Nanobody substitutions against a Rhodotorula DUF1857 protein

The target is a DUF1857-domain-containing protein from Rhodotorula, possibly a single domain of it.

Target sequence: MPAFAATRPVNPPGSSPSLTADQLWAGLGIKARNPQQFVPAITACRVVEETEDKVTRIVRFNDGPEIKEEVHFFPPTIAYFEMSPPSPAPPIRITNLVSYGPPPSHDLLLTFSFAPKLPHLADDEARKLSPEELNDKVGEGVEKAIEVIRDMAREGKL

Starting nanobody (VHH), numbered sequentially along the chain: QVQLVESGGGLVQAGGSLRLSCAASGYTSSGYAMGWFRQAPGKEREGVAAMDNVPRITLYADSVKGRFTISRDKGKNTVYLQMDSLKPEDTATYYCAAGKLLLLGGEYDHWGQGTQVTVSS

In silico complex, binder last:
């Protein structure tokens, strides 16, 4: 049962507009409260509690059960999710991580990580995927989030 | 019911400074994003600056970045917009807004009546 993480450049060649770290972080904040446009499988979300650095939300994936998630923010780069699926499934811990590549460019990067396993992927199915295939699958989610945030910036919302 | 009241507008010469204030009342303190918007005659309203505490973030429109600073007074339910190096193009009615989503071009739930800022050349 693989834990996995995938990284994608935020501003690959040809992207427009270029996103700043502040815009990316703000977009992740929007994702925490209104994830439906970022994660197509999420069909409903309501925020049930907010504290200084935490959002607790109830989400529904497709026609499945409601799932409680706690989102912990460590500004300006880390959003940490704890997903509590119905018993007996164990919690899944997810990180949305903003980071930078090496000099001289220090390219802005976004990473999603999942532990102890990817949500919504059966263990036998996950075991059949190569690291490259897992990177493509998880990386599509990272690229989708970046694309949604870039659309917001293009529309003047960020 | 949430009420927002702006103050601090006025007439100022180019290169000058103003500080706008937005006093908020009748709201629950957690979870609200705050923003400043402006509208010049004959133009669409545009976002200027926004902030939220969860997560902590600030955003600025490119046209004001480095010149304007949004801030909040934790003890007084007041949001400020410090405007430095003002230009005639900054002339507009400035509105304070509050909502559950942090957006510069956002759909805010509550709006103030506005305060006029006029920058003369």

Every structure and binding effect described here is computed rather than measured.

What does Leu59→Gln, in the binder's CDR2 loop, do to the starting design?

Prediction: The variant ranks worse, so Leu59 stays. The leucine lies against the target's Asp22, Gln23, Ala26 and Leu158, whereas the glutamine variant cannot be placed reliably. A polar amide is probably a poor partner for the nonpolar part of this patch.

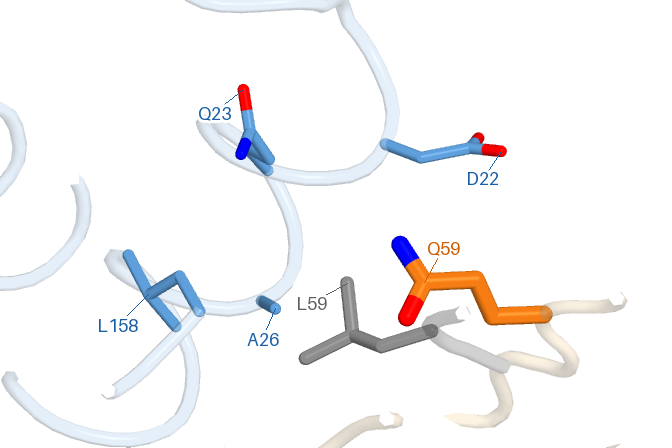
Leu59→Gln, with the old side chain in gray, the new one in orange, and target Asp22, Gln23, Ala26 and Leu158 in blue. The close-ups each come from a single predicted structure, whose polar contacts are dashed; the description keeps to bonds found in a majority of the models.

How does Gly31→Leu + Leu103→Tyr, in CDR1 and CDR3, fare?

Prediction: Predicted binding is weaker, and neither substitution is kept. Binder Gly31 only grazes target Glu50, while binder Leu103 rests on target Ile30 and Lys157. The variant has no dependable bound structure, and either substitution could be responsible.

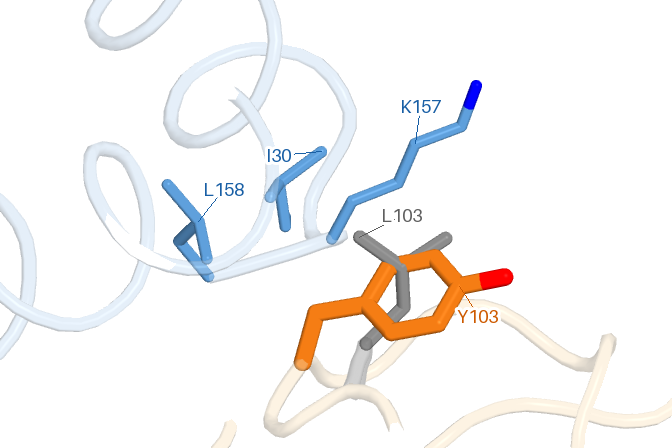
Leu103→Tyr beside target Ile30, Lys157 and Leu158.

What comes of Val54→Ile + Leu104→Ile, in CDR2 and CDR3?

Prediction: The pair is predicted to destabilize the complex and is dropped. Binder Val54 makes a backbone hydrogen bond to target Arg33 and touches target Glu52, Asp53 and Phe73. Binder Leu104 bonds backbone to backbone with target Lys157 and leans on target Leu158. Both substitutions are conservative, yet the variant's placement is uncertain and their effects cannot be separated.

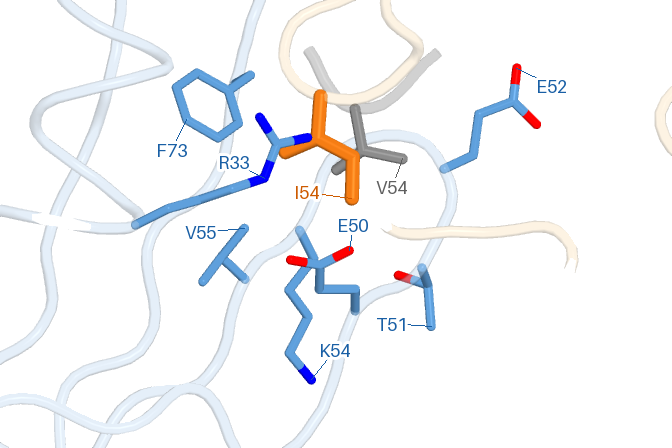
Val54→Ile among target residues including Arg33, Glu52 and Phe73.

How does the complex respond to Pro55→Arg in CDR2?

Prediction: Predicted affinity is lower, and the starting design stands. The proline sits against the target's Trp25, Gly29 and Phe73. No reliable pose emerges with arginine, but a long, charged side chain plausibly suits this largely nonpolar surface poorly.

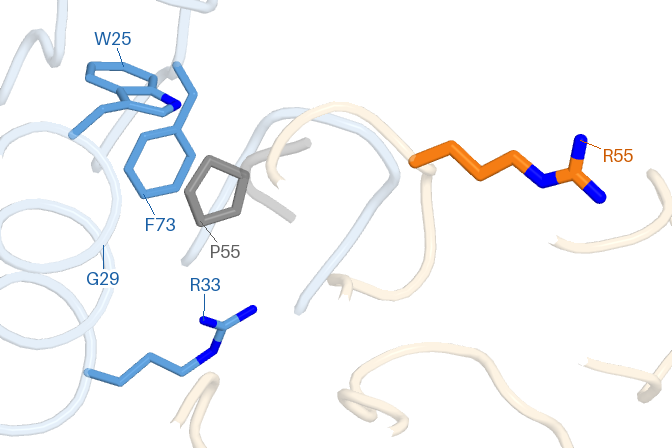
Pro55→Arg, overlaid on the earlier design's pose, with target Trp25, Gly29, Arg33 and Phe73.

What happens with Val54→Gln + Thr58→Asn, both in CDR2?

Prediction: This variant ranks worse and is set aside. Glutamine puts a longer, polar side chain where valine meets target Phe73, and binder Thr58 only brushes target Asp22. Position 54 has more contacts to lose, but the pair does not isolate it and the new contacts are uncertain.

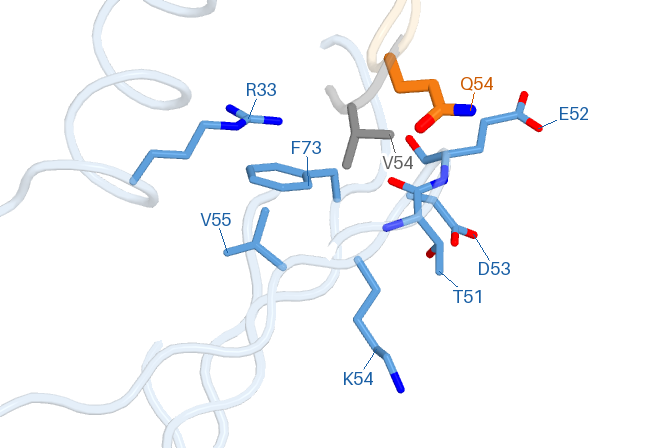
Val54→Gln near target Arg33, Glu52, Asp53 and Phe73.

What is the effect of Arg56→Asn + Ile57→Leu, at neighboring CDR2 positions?

Prediction: Together they lower predicted affinity, and both are discarded. Binder Arg56 has a backbone hydrogen bond to target Trp25, and binder Ile57 lies along a target helix at Asp22, Trp25 and Ala26. The variant removes a positive charge and moves a side-chain branch point. With its pose in doubt, the contacts cannot say which change matters.

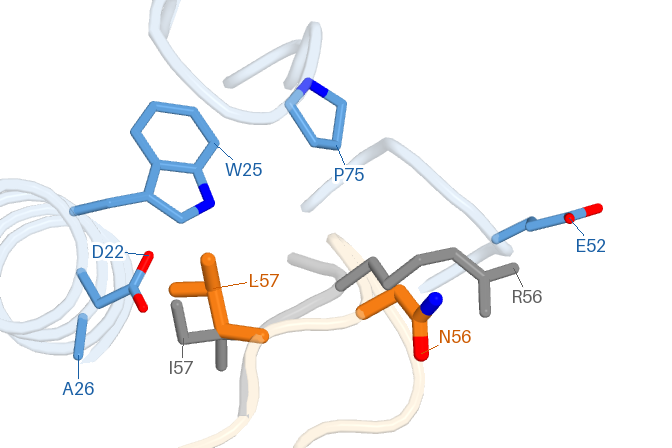
Arg56→Asn + Ile57→Leu, overlaid on the earlier design's pose, with target Asp22, Trp25, Ala26, Glu52 and Pro75.

What about Val54→Leu on its own?

Prediction: Predicted binding weakens, so valine remains. The variant gives no trustworthy pose to compare with valine's fit against target Glu52, Asp53 and Phe73. Since leucine is also hydrophobic, the result suggests that shape matters here: valine branches right next to the backbone, leucine one carbon farther out.

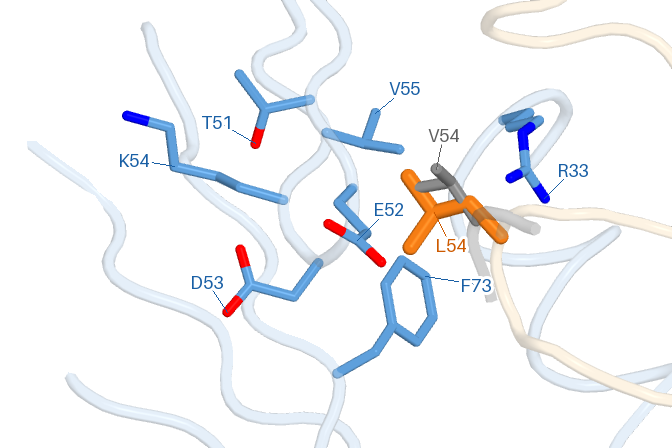
Val54→Leu beside target Arg33, Glu52, Asp53 and Phe73.

Where does Pro55→Ala leave the design?

Prediction: It ranks about the same, and the starting design is retained. Alanine still touches target Phe73 but gives up proline's packing against target Trp25 and Gly29. In exchange it makes a backbone hydrogen bond to Trp25, plausibly because it has the backbone NH that proline lacks. Nearby, binder Arg56 gains contact with target Pro75 and loses its own bond to Trp25. The bond from binder Val54 to target Arg33 also goes, as does the contact of binder Ile57 with target Asp22. The gains and losses appear to cancel.

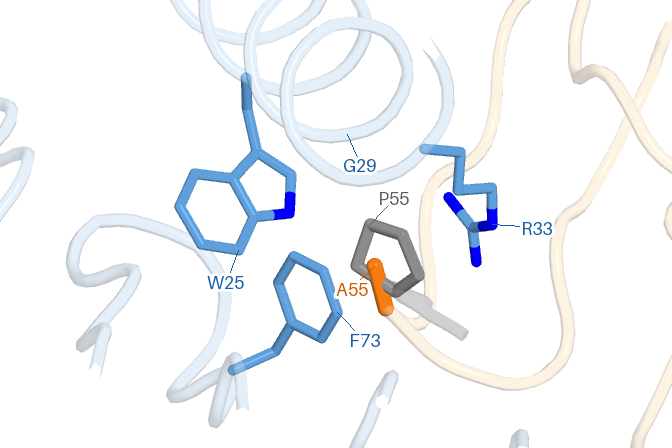
Pro55→Ala with target Trp25, Gly29, Arg33 and Phe73.

How does Pro55→Leu compare?

Prediction: Predicted affinity is much higher, and this variant becomes the best design so far. Leucine makes the backbone hydrogen bond to target Trp25 while keeping proline's contacts with target Trp25, Gly29 and Phe73. Binder Arg56 now forms a salt bridge with target Glu52 and rests on target Pro75. As with alanine, the backbone bonds from binder Val54 and Arg56 are lost. The comparison suggests that a free backbone NH is not enough, and that the position also needs a nonpolar side chain large enough to cover the two aromatic rings. The new salt bridge may contribute as well.

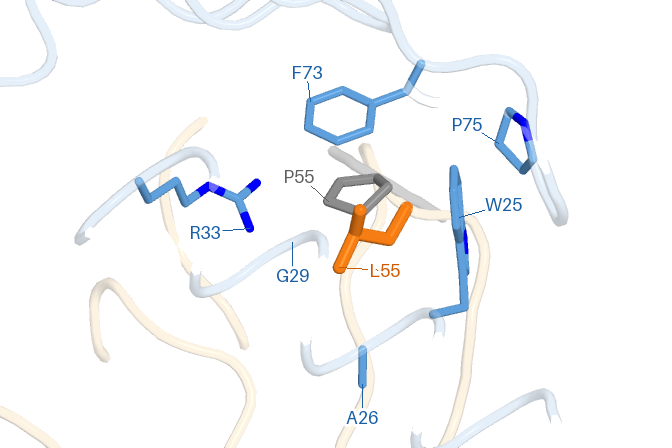
Pro55→Leu among target Trp25, Gly29, Phe73 and Pro75.

With Leu55 in place, what does Arg56→Tyr do?

Prediction: The variant ranks far worse, so Arg56 is kept. Arginine pairs with target Glu52 and lies against target Pro75. Tyrosine could in principle stack on a proline, but it has no positive charge to offer the glutamate. Loss of the salt bridge is a likely cause, although the variant's bound structure is too uncertain to confirm it.

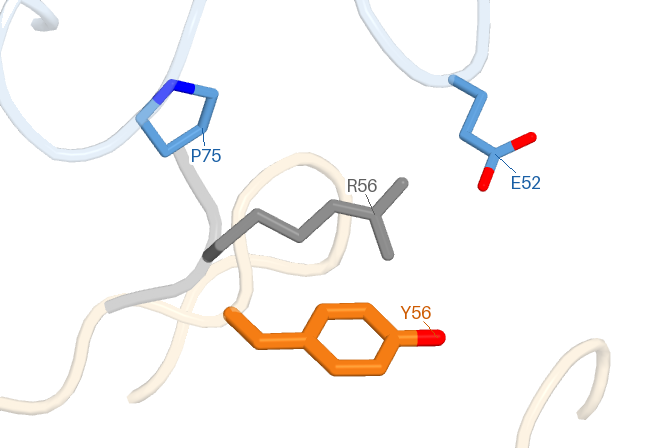
Arg56→Tyr, overlaid on the earlier design's pose, with target Glu52 and Pro75.

What follows from Val54→Arg?

Prediction: The substitution is predicted to destabilize the complex and is not carried forward. Valine's contacts with target Asp53 and Phe73 give way to a salt bridge with target Glu50, but the new arginine also sits close to the positive charge of target Arg33. The salt bridge between binder Asp52 and Arg33 disappears. Binder Leu59 gains contact with target Gln23, and binder Gly105 gains a backbone hydrogen bond with target Gly156, yet these seem too little to offset the repulsion and the lost contacts.

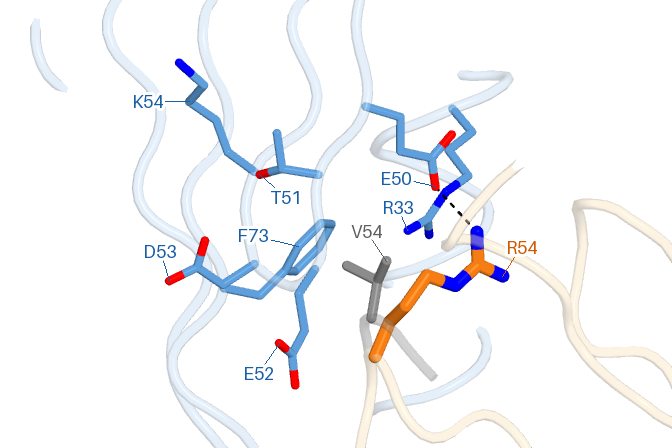
Val54→Arg near target Arg33, Glu50, Asp53 and Phe73.

How does Leu103→Phe in CDR3 turn out?

Prediction: Predicted binding is stronger, and Phe103 joins Leu55 in the best design so far. Leucine touches target Ile30 and Lys157, whereas phenylalanine reaches target Ala26, Ile30 and Leu158. The broad ring probably covers this nonpolar patch, between a helix and the end of the target chain, more fully. Alongside it, binder Leu104 gains packing against target Lys157, and binder Leu102 loses its contact with Ala26.

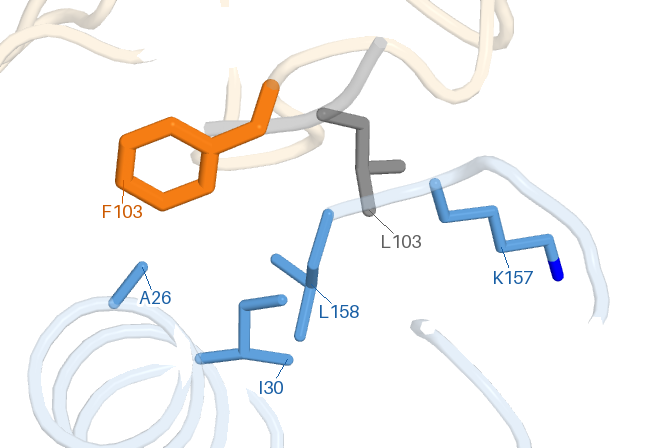
Leu103→Phe with target Ala26, Ile30, Lys157 and Leu158.

What results from Gly31→Asp + Leu104→Val, in CDR1 and CDR3?

Prediction: Predicted affinity is far lower, and the pair is dropped. In the best design so far, binder Gly31 has a backbone hydrogen bond to target Arg33, and binder Leu104 both touches target Lys157 and bonds to its backbone. The variant cannot be positioned with confidence. Aspartate might look like a good partner for Arg33, but it allows fewer backbone shapes than glycine, and the shorter valine could disturb the fit at Lys157. Either or both may be at fault.

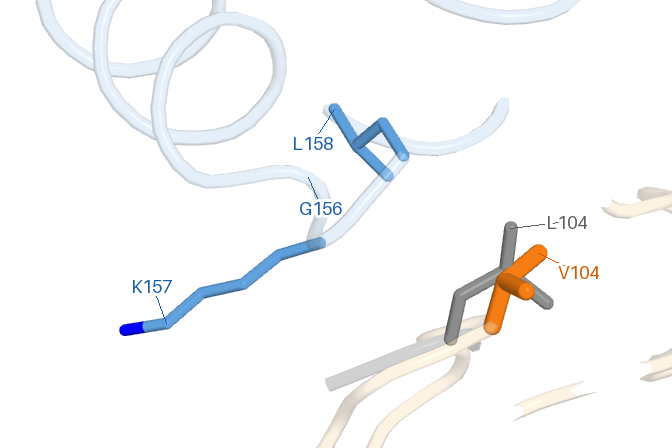
Leu104→Val beside target Gly156, Lys157 and Leu158.

What does Val54→Arg do now that Phe103 is present?

Prediction: It ranks far worse, and valine again stays. As before, arginine trades the contacts with target Asp53 and Phe73 for a salt bridge with target Glu50, and it comes close to target Arg33. This time two existing salt bridges are lost, binder Asp52 with target Arg33 and binder Arg56 with target Glu52. Binder Phe103 also shifts from target Ala26 to Lys157. One new ion pair appears to be a poor exchange for disrupting the charges around it.

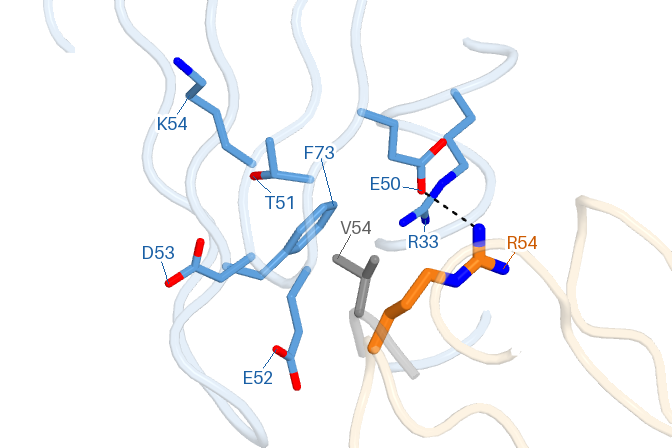
Val54→Arg among target Arg33, Glu50, Glu52 and Phe73.

How does the design respond to Ile57→Val + Leu102→Met, in CDR2 and CDR3?

Prediction: The pair is predicted to stabilize the complex, and both substitutions are carried forward. The smaller valine keeps isoleucine's contacts with target Asp22 and Trp25 but not the one with Ala26. Binder Leu102 only skims target Lys157, and methionine makes similarly faint contact with target Ile30, Met152 and Lys157. Elsewhere, binder Val54, Leu59 and Leu104 pick up contacts with target Glu52, Gln23 and Leu158, respectively. The benefit may come from a small resettling of both loops, and it cannot be assigned to either substitution alone.

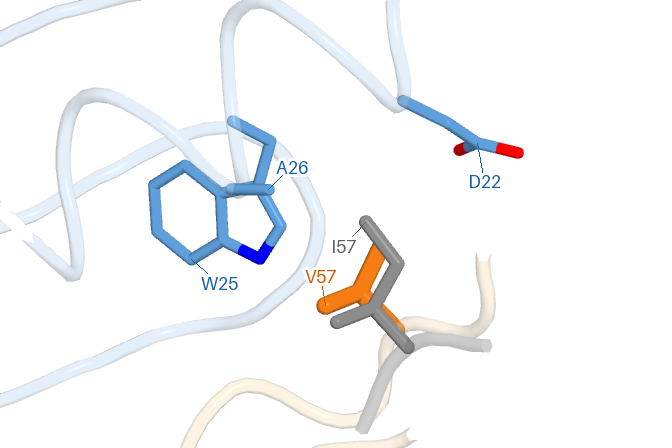
Ile57→Val with target Asp22, Trp25 and Ala26.

What happens when Val54→Ile is made by itself?

Prediction: Predicted affinity is essentially unchanged, so Val54 remains. Isoleucine keeps valine's contacts with target Glu52, Asp53 and Phe73 and adds target Glu50 and Thr51, while binder Leu104 loses touch with target Leu158. Isoleucine branches next to the backbone as valine does, which may be why it is tolerated. This hints that Leu104→Ile was the costly half of the earlier pair, although the surrounding design has changed since then.

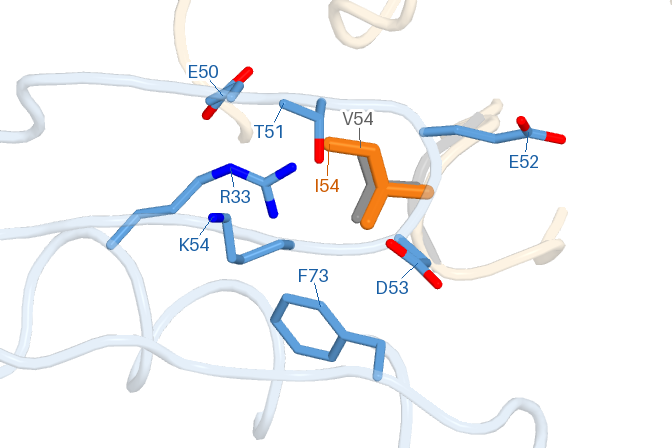
Val54→Ile beside target Glu50, Thr51, Glu52, Asp53 and Phe73.

How does Leu59→Ile in CDR2 fare?

Prediction: The variant ranks about level with the best design so far and is not adopted. Isoleucine meets the same target residues as leucine, namely Asp22, Gln23, Ala26 and Leu158, though binder Leu104 again loses its contact with Leu158. Set beside the glutamine result, this suggests that nonpolar character matters more than exact shape at position 59.

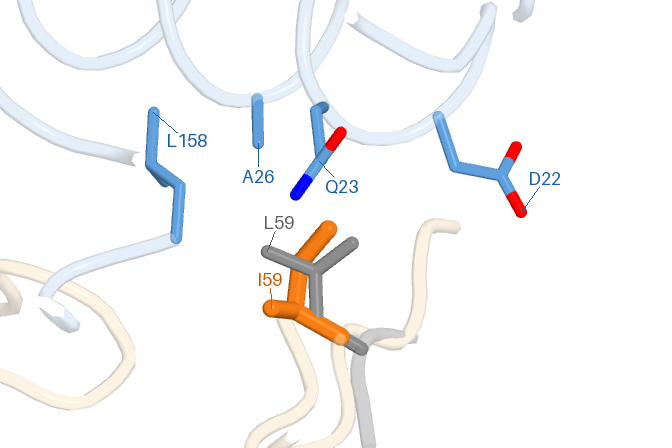
Leu59→Ile with target Asp22, Gln23, Ala26 and Leu158.

What comes of Gly105→Ser in CDR3?

Prediction: Predicted binding strengthens, and Ser105 is kept. Glycine scarcely reaches target Gly156 and Lys157, whereas serine rests against Lys157. Binder Val57 gains contact with target Ala26, binder Phe103 moves from target Ala26 and Leu158 to Lys157, and binder Leu104 gives up its packing on Lys157 while keeping the backbone bond. A small side chain may help by adding contact and making the loop less flexible, though the accompanying shifts leave the cause uncertain.

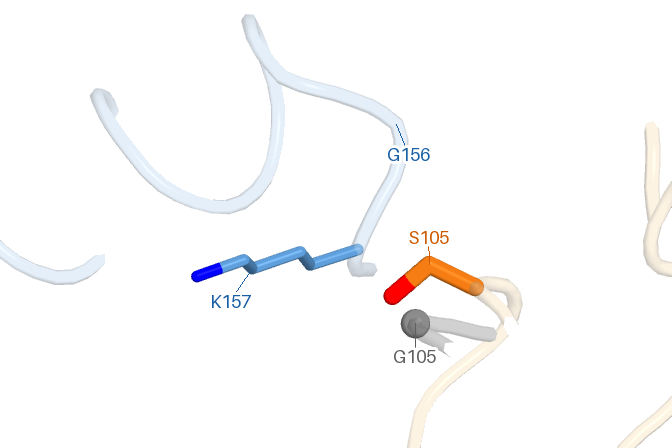
Gly105→Ser beside target Gly156 and Lys157.

The best design overall carries Pro55→Leu + Ile57→Val + Leu102→Met + Leu103→Phe + Gly105→Ser. It ranks far better than the starting nanobody, and its interface is predicted with confidence.

Final sequence: QVQLVESGGGLVQAGGSLRLSCAASGYTSSGYAMGWFRQAPGKEREGVAAMDNVLRVTLYADSVKGRFTISRDKGKNTVYLQMDSLKPEDTATYYCAAGKLMFLSGEYDHWGQGTQVTVSS

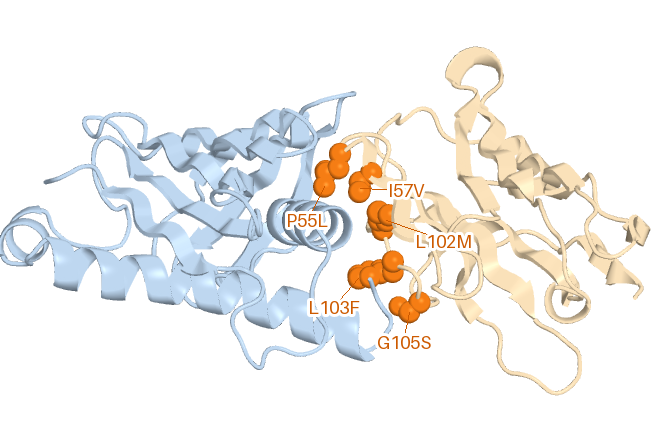
The whole final complex, with the target in pale blue, the binder in pale orange, and the side chains that differ from the start as orange spheres.

Against this target, the predictions favor a CDR2 that combines nonpolar packing with two salt bridges. The largest gain comes from leucine at binder position 55, which covers target Trp25, Gly29 and Phe73 and makes a backbone hydrogen bond to Trp25. Valine or isoleucine suits position 54, next to target Phe73. Valine at 57 and leucine or isoleucine at 59 lie along the target helix around Asp22 and Ala26. The charges to preserve are binder Asp52, paired with target Arg33, and binder Arg56, paired with target Glu52.

In CDR3, the predictions favor phenylalanine at 103 against target Ile30, leucine at 104 with its backbone bonded to target Lys157, and serine at 105 against that same lysine. Binder Leu101 also rests on target Arg33 in the final model. Met102 has support only in combination with Val57.

The predictions argue against arginine at binder position 54, where it approaches target Arg33, and also against leucine at 54, arginine at 55, tyrosine at 56 and glutamine at 59. Substitutions at 31 and 104 appear only in pairs that rank worse, so they call for caution even though their individual effects are unknown.